User: The target is an HMA domain-containing protein from Moorella: MSWYSQQARGCLQRQLQNLQYGYTSENRQVTMTLIISDMKTDEDCQKIGNTLRNLPGVVSVNIIPGYRRVTVTYNLPQMNLETIGYHITRLGYHYIQKA

The starting binder is a nanobody: QVQLQESGGGLVQAGGSLRLSCAASGRTFPLAYMGWYRQAPGKEREFVATIGYFGSTKYADSVKGRFTISRDNAKNTVYLQMNSLKPEDTAVYYCAARENYFVGPFPESPSEWDYWGQGTQVTVSS

Here is the predicted structure of the unmutated complex.
Amino acid sequence: MSWYSQQARGCLQRQLQNLQYGYTSENRQVTMTLIISDMKTDEDCQKIGNTLRNLPGVVSVNIIPGYRRVTVTYNLPQMNLETIGYHITRLGYHYIQKA
Amino acid sequence: QVQLQESGGGLVQAGGSLRLSCAASGRTFPLAYMGWYRQAPGKEREFVATIGYFGSTKYADSVKGRFTISRDNAKNTVYLQMNSLKPEDTAVYYCAARENYFVGPFPESPSEWDYWGQGTQVTVSS
Repeated sequence: MSWYSQQARGCLQRQLQNLQYGYTSENRQVTMTLIISDMKTDEDCQKIGNTLRNLPGVVSVNIIPGYRRVTVTYNLPQMNLETIGYHITRLGYHYIQKA
Repeated sequence: QVQLQESGGGLVQAGGSLRLSCAASGRTFPLAYMGWYRQAPGKEREFVATIGYFGSTKYADSVKGRFTISRDNAKNTVYLQMNSLKPEDTAVYYCAARENYFVGPFPESPSEWDYWGQGTQVTVSS
């Protein structure tokens, strides 16, 4: 067995370990767009935006009021759409997930 | 992207009125906030008024009761009705716009705005 064959094996094992740990431990950032047709005042926008941006795992919240559009970027598994939707509903609003 | 063009400035005597307009063009979508700032010679740019998409307003104390901000969302245009003008209102007036909703107090700092117009001169003579 040659010396370079032993070196190649060690490099491959470290490569495989890095791939395993990288894939198994990586958080996933997700961006979802919601339509909130009953968001109809500047106060509605402030309540929804402030509530969502303060949730753990939420990275950003963008609101375009004329489209009734709320786009949320969040980290899985710390946050998920079900929890975001719960908070919107608790504030008294209804949402539809945009495809 | 978005371009803002002010109009309606000019020379007016103290006690007079002017109406400024600012039309947004380019990517046509609803802007969350539109507002007005002004800058007198040798001074920092100062906040005048802000309006949200649904019509909520905020004014600088120096213009409350004299200036009225309004917007026409169908035209992507913001207006500033300036009444009872004083010589200290003399400045270049700038239109500003923000795409996304600002969560918290209305935007007042110049750094909180995404787009700016070129400005229109308002001169109020004694």

Where do they meet?

Reply: Numbering each chain sequentially, the nanobody's CDR2 loop gathers around target Asp42, on a helix. CDR1 lies against target Ile64 through Tyr67, while CDR3 reaches helical Gln46 and strand residue Ile63 on the target. These structures are computed, so every effect on binding is a prediction rather than a measurement.

User: What happens with nanobody alanine 32 to glutamate plus asparagine 100 to aspartate? Ala32 rests on target Pro65, and Asn100 grazes target Asn62, Ile63 and Ile64.

Reply: The pair is predicted to diminish binding sharply, leaving no reliable placement. Negative charge may be costly beside this largely nonpolar patch, though neither mutation can be singled out.

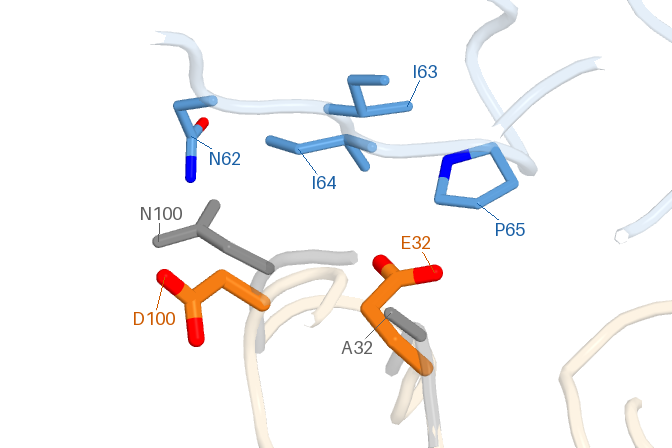
Alanine 32 to glutamate and asparagine 100 to aspartate near target Asn62 through Pro65, with old side chains gray, new ones orange and target residues blue. The close-ups each come from a single predicted structure, whose polar contacts are dashed; some don't hold up in repeat predictions, and the text doesn't count them.

User: And tyrosine 53 to arginine? Tyr53 covers target Pro65 and Gly66, and its backbone hydrogen-bonds to target Asp42.

Reply: This variant is far less likely to bind, by the model. It has no dependable pose; a flexible, charged chain probably replaces the flat ring poorly.

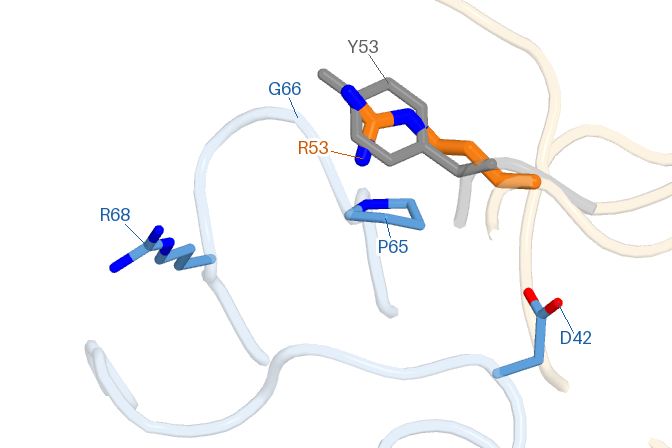
Tyrosine 53 to arginine near target Asp42, Pro65, Gly66 and Arg68.

User: What about tyrosine 33 to tryptophan with proline 105 to leucine? Tyr33 skims target Gln46, and Pro105 has no stable contact.

Reply: Together they are predicted to boost binding, giving the best design so far. Trp33 leans on target Asp42 and Leu105 brushes target Gln46. Binder Phe29 gains target Ile64, while binder Pro30 loses contacts and binder Tyr101 loses a backbone hydrogen bond. Larger side chains may fill the interface better, but the credit cannot be divided.

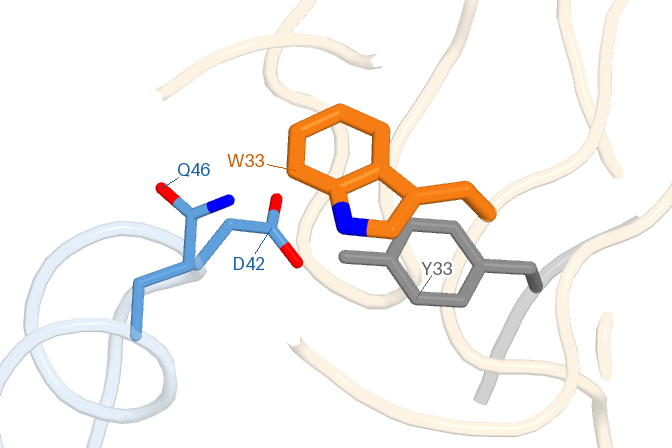
Tyrosine 33 to tryptophan near target Asp42 and Gln46.

User: Building on that, proline 30 to serine? Pro30 now makes no consistent contact.

Reply: The model favors binding more, so serine is carried forward. It only grazes target Ile63, and some packing elsewhere disappears, so the contacts do not explain the gain.

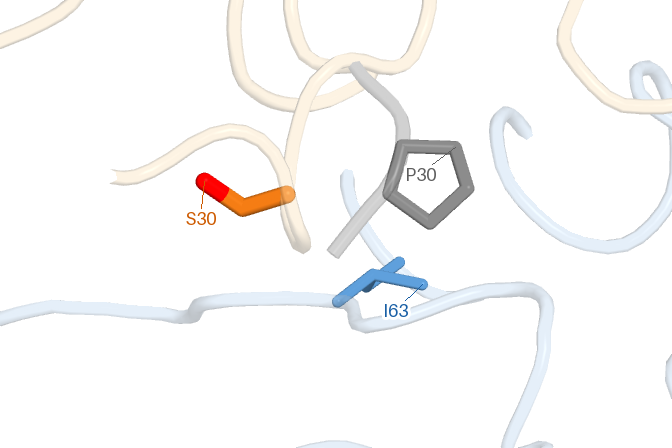
Proline 30 to serine near target Ile63, with the old binder overlaid on the new pose.

User: How about serine 56 to arginine with leucine 105 to phenylalanine? Ser56 hydrogen-bonds to target Asp42, and Leu105 skims target Glu43 and Gln46.

Reply: Predicted binding is about the same, and neither is kept. Arg56 trades a side-chain hydrogen bond for a salt bridge to target Glu43, and the Phe105 backbone bonds to target Gln46. Contacts lost by binder Trp33 and Asn100 may offset the gains.

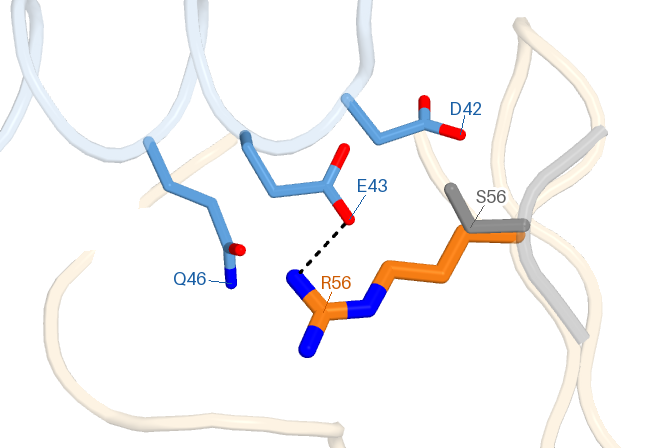
Serine 56 to arginine near target Asp42, Glu43 and Gln46.

User: What of asparagine 100 to leucine with tyrosine 101 to glutamate? Asn100 now hydrogen-bonds to target Asn62. Tyr101 bonds to target Asp42 and nestles against target Cys45, Gln46 and Ile63.

Reply: Binding is predicted to diminish greatly. Leu100 meets target Ile63 and Ile64, but Glu101 only brushes target Arg53, Val61 and Asn62, while binder Phe102 takes over part of tyrosine's place. Losing that ring is a plausible cause, though the paired mutation clouds this.

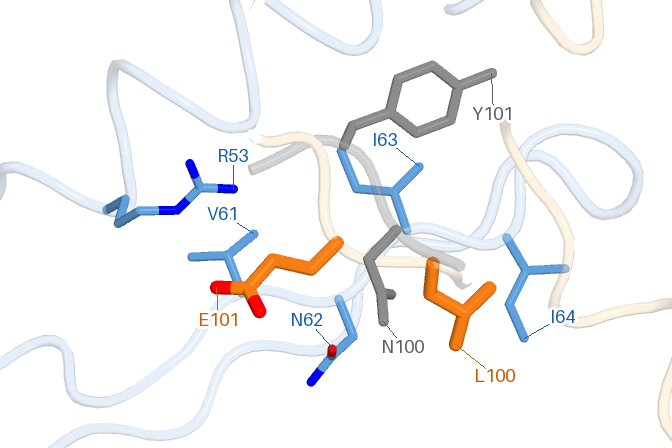
Tyrosine 101 to glutamate and asparagine 100 to leucine near target Arg53 and Val61 through Ile64, with the old binder overlaid on the new pose.

User: And tyrosine 53 to lysine, replacing the ring over target Pro65 and Gly66?

Reply: By the model, binding becomes much less likely. Lys53 keeps target Pro65 and the backbone bond to target Asp42 but misses Gly66, suggesting that a narrow chain covers too little surface.

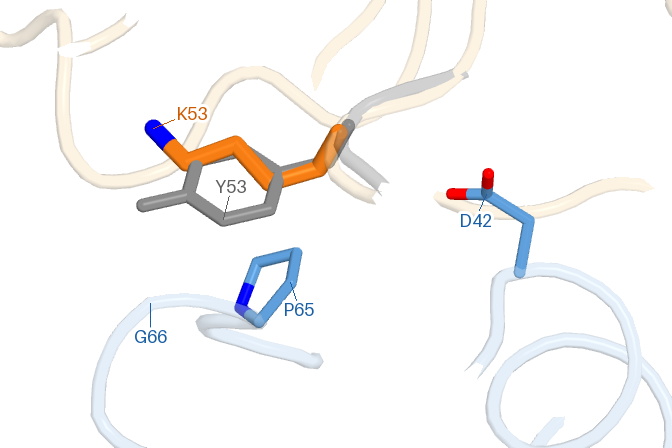
Tyrosine 53 to lysine near target Asp42, Pro65 and Gly66.

User: What about phenylalanine 54 to valine with tyrosine 101 to phenylalanine? Phe54 sits among target Lys40, Thr41, Asp42, Cys45, Pro65 and Arg68, while Tyr101 hydrogen-bonds to that same Asp42.

Reply: These mutations are predicted to diminish binding severely, and no trustworthy pose emerges. Valine would fill less of the pocket, and phenylalanine lacks tyrosine's hydroxyl. Either loss could matter.

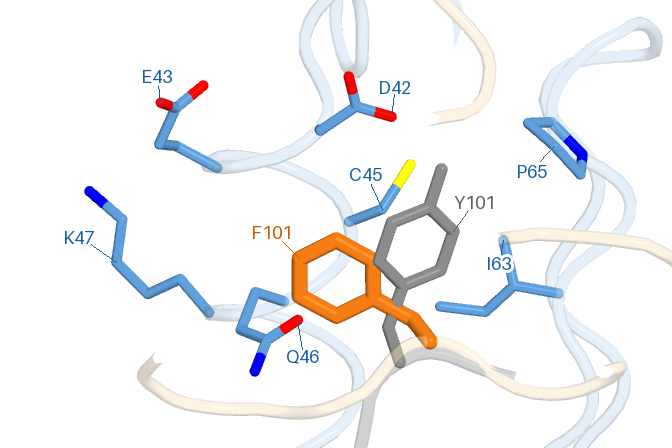
Tyrosine 101 to phenylalanine near target Asp42, Cys45, Gln46 and Ile63, with the variant overlaid on the earlier pose.

User: And asparagine 100 to tryptophan, at the hydrogen bond to target Asn62?

Reply: That variant is less likely to bind, by the model. Trp100 rests on target Ile63 and gives up the bond. A small polar residue may suit this strand better than a bulky ring.

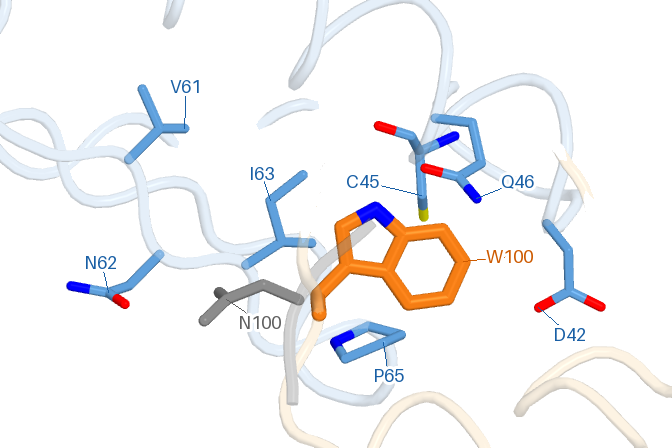
Asparagine 100 to tryptophan near target Val61, Asn62 and Ile63.

User: What does tyrosine 53 to threonine do, given tyrosine's contacts with target Asp42, Pro65 and Gly66?

Reply: Predicted binding falls steeply. Thr53 retains only target Pro65, and binder Phe54 loses its backbone bond to target Asp42, although some contacts form elsewhere. Alongside arginine and lysine, this suggests the broad ring helps seat CDR2.

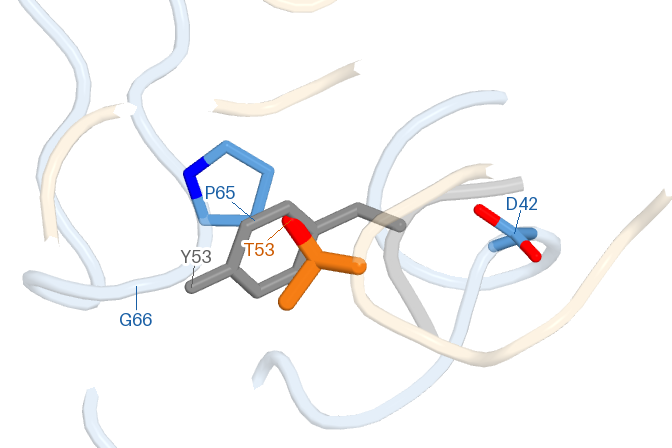
Tyrosine 53 to threonine near target Asp42, Pro65 and Gly66.

User: How about glycine 52 to aspartate? Gly52 lightly touches target Asp42.

Reply: It is predicted to diminish binding drastically, with no convincing placement. Aspartate probably crowds the loop and brings two negative charges together.

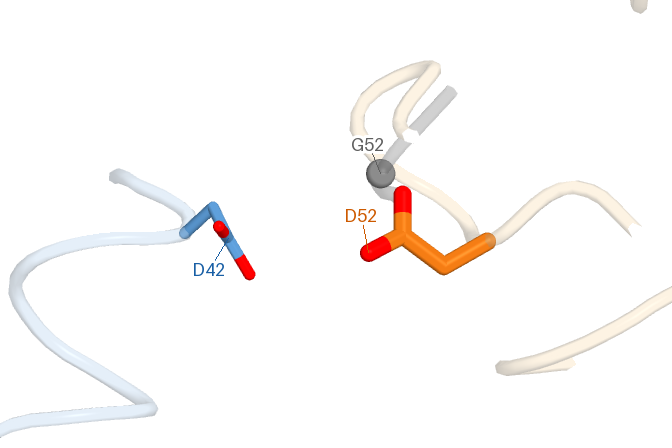
Glycine 52 to aspartate near target Asp42.

User: And leucine 31 to isoleucine with valine 103 to proline? Leu31 has no lasting contact, and the Val103 backbone hydrogen-bonds to target Gln46.

Reply: This variant is more likely to bind, by the model, and becomes the best design so far. Ile31 grazes target Pro65, Pro103 keeps the backbone bond, and binder Leu105 settles against target Asp42, though binder Asn100 and Gly104 lose hydrogen bonds. Proline may steady CDR3, but its effect is not isolated.

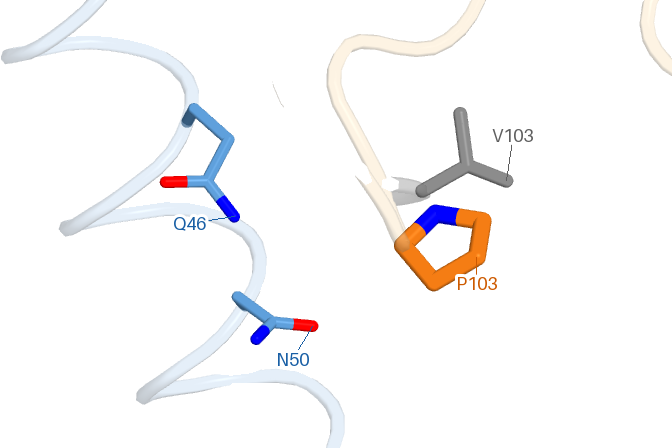
Valine 103 to proline near target Gln46 and Asn50.

User: What about phenylalanine 54 to isoleucine, in the pocket that includes target Cys45 and Arg68?

Reply: A large drop in binding is predicted. Ile54 keeps the other pocket contacts but loses those two, so being hydrophobic seems insufficient without the ring's reach.

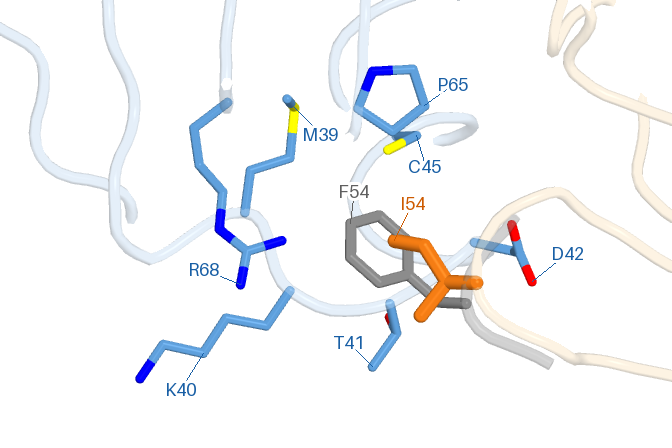
Phenylalanine 54 to isoleucine near target Lys40, Asp42, Cys45, Pro65 and Arg68.

User: And phenylalanine 54 to tryptophan, in that same pocket?

Reply: It is predicted to diminish binding, though less than isoleucine. Trp54 also misses target Cys45 and Arg68. The pocket appears to prefer an aromatic ring of phenylalanine's size.

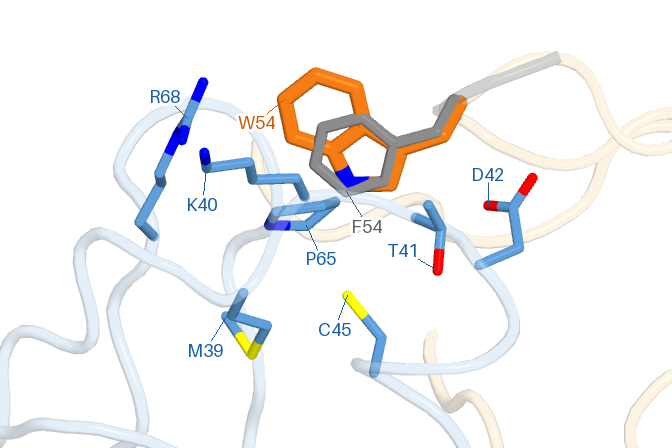
Phenylalanine 54 to tryptophan near target Lys40, Asp42, Cys45, Pro65 and Arg68.

User: What of tryptophan 33 to tyrosine with serine 109 to leucine? Trp33 leans on target Asp42, and Ser109 has no regular contact.

Reply: Modelled binding hardly changes, so the best design so far stands. Tyr33 only skims target Asp42, Leu109 finds no steady partner, and binder Asn100 gains a bond to the backbone of target Val61. Tryptophan may therefore be dispensable here.

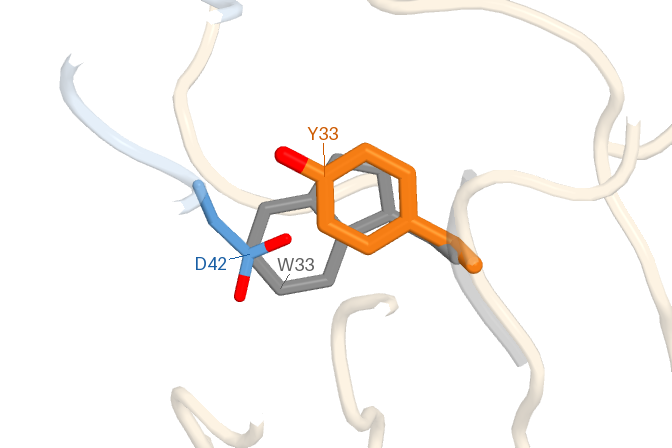
Tryptophan 33 to tyrosine near target Asp42.

User: How about phenylalanine 102 to serine? Phe102 lies against target Gly49, Asn50, Arg53 and Val61.

Reply: This mutation is predicted to boost binding and is kept. Ser102 merely brushes target Gln46, Asn50 and Arg53, but binder Asn100 gains a hydrogen bond to that arginine. Binder Phe29 and Ala32 also meet target Tyr67 and Pro65, respectively. Removing bulk from a fairly polar patch may let the loops settle better.

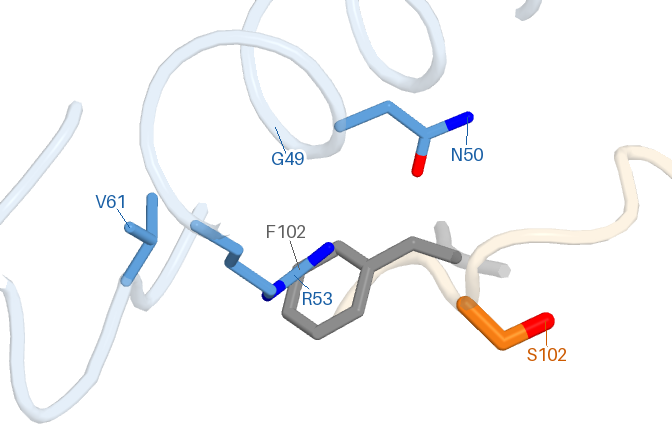
Phenylalanine 102 to serine near target Gly49, Asn50, Arg53 and Val61.

User: And glycine 55 to aspartate? The Gly55 backbone hydrogen-bonds to target Asp42.

Reply: Predicted binding is essentially unchanged, and glycine stays. Asp55 preserves the bond, probably because it needs only the backbone.

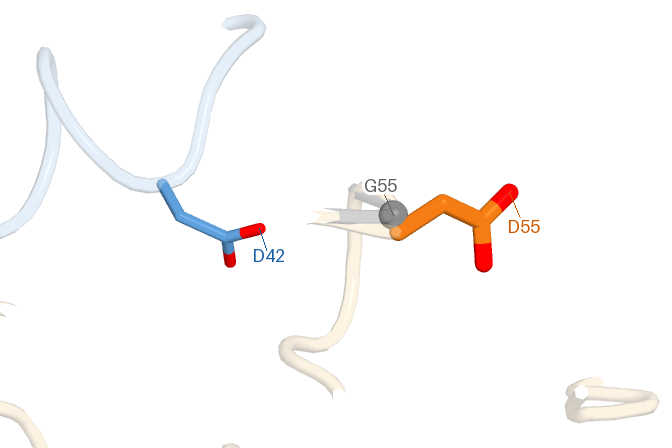
Glycine 55 to aspartate near target Asp42.

User: Which design is best overall?

Reply: It carries proline 30 to serine, leucine 31 to isoleucine, tyrosine 33 to tryptophan, phenylalanine 102 to serine, valine 103 to proline and proline 105 to leucine. By the model, it is far more likely to bind than the start, and its interface is confidently predicted.

Its sequence is: QVQLQESGGGLVQAGGSLRLSCAASGRTFSIAWMGWYRQAPGKEREFVATIGYFGSTKYADSVKGRFTISRDNAKNTVYLQMNSLKPEDTAVYYCAARENYSPGLFPESPSEWDYWGQGTQVTVSS

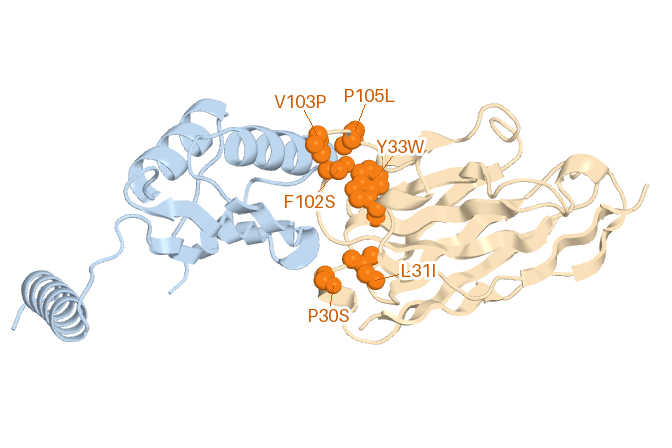
The whole final complex, with the target pale blue, the binder pale orange and side chains that differ from the start as orange spheres.

User: So what does this target want from a binder?

Reply: The predictions favor a CDR2 that surrounds target Asp42 with backbone hydrogen bonds from positions 53 to 56. They also favor three aromatic binder residues: Tyr53 over target Pro65 and Gly66, Phe54 reaching target Cys45 and Arg68, and Tyr101 between the target's helix and strand. The case for Tyr101 rests on its contacts and on paired mutations.

Around that core, the favored binder has polar Asn100 bonding along the target strand, serine at 30 and 102, and the pairs Ile31 with Pro103 and Trp33 with Leu105. Binder positions 33, 55, 56, 105 and 109 appear to tolerate some change. The predictions argue against replacing the ring at 53 with a charged or short chain, resizing the ring at 54, adding bulk at 100, or putting aspartate at 52. Acidic residues at 32, 100 and 101 also look unfavorable, though each appears only alongside another mutation.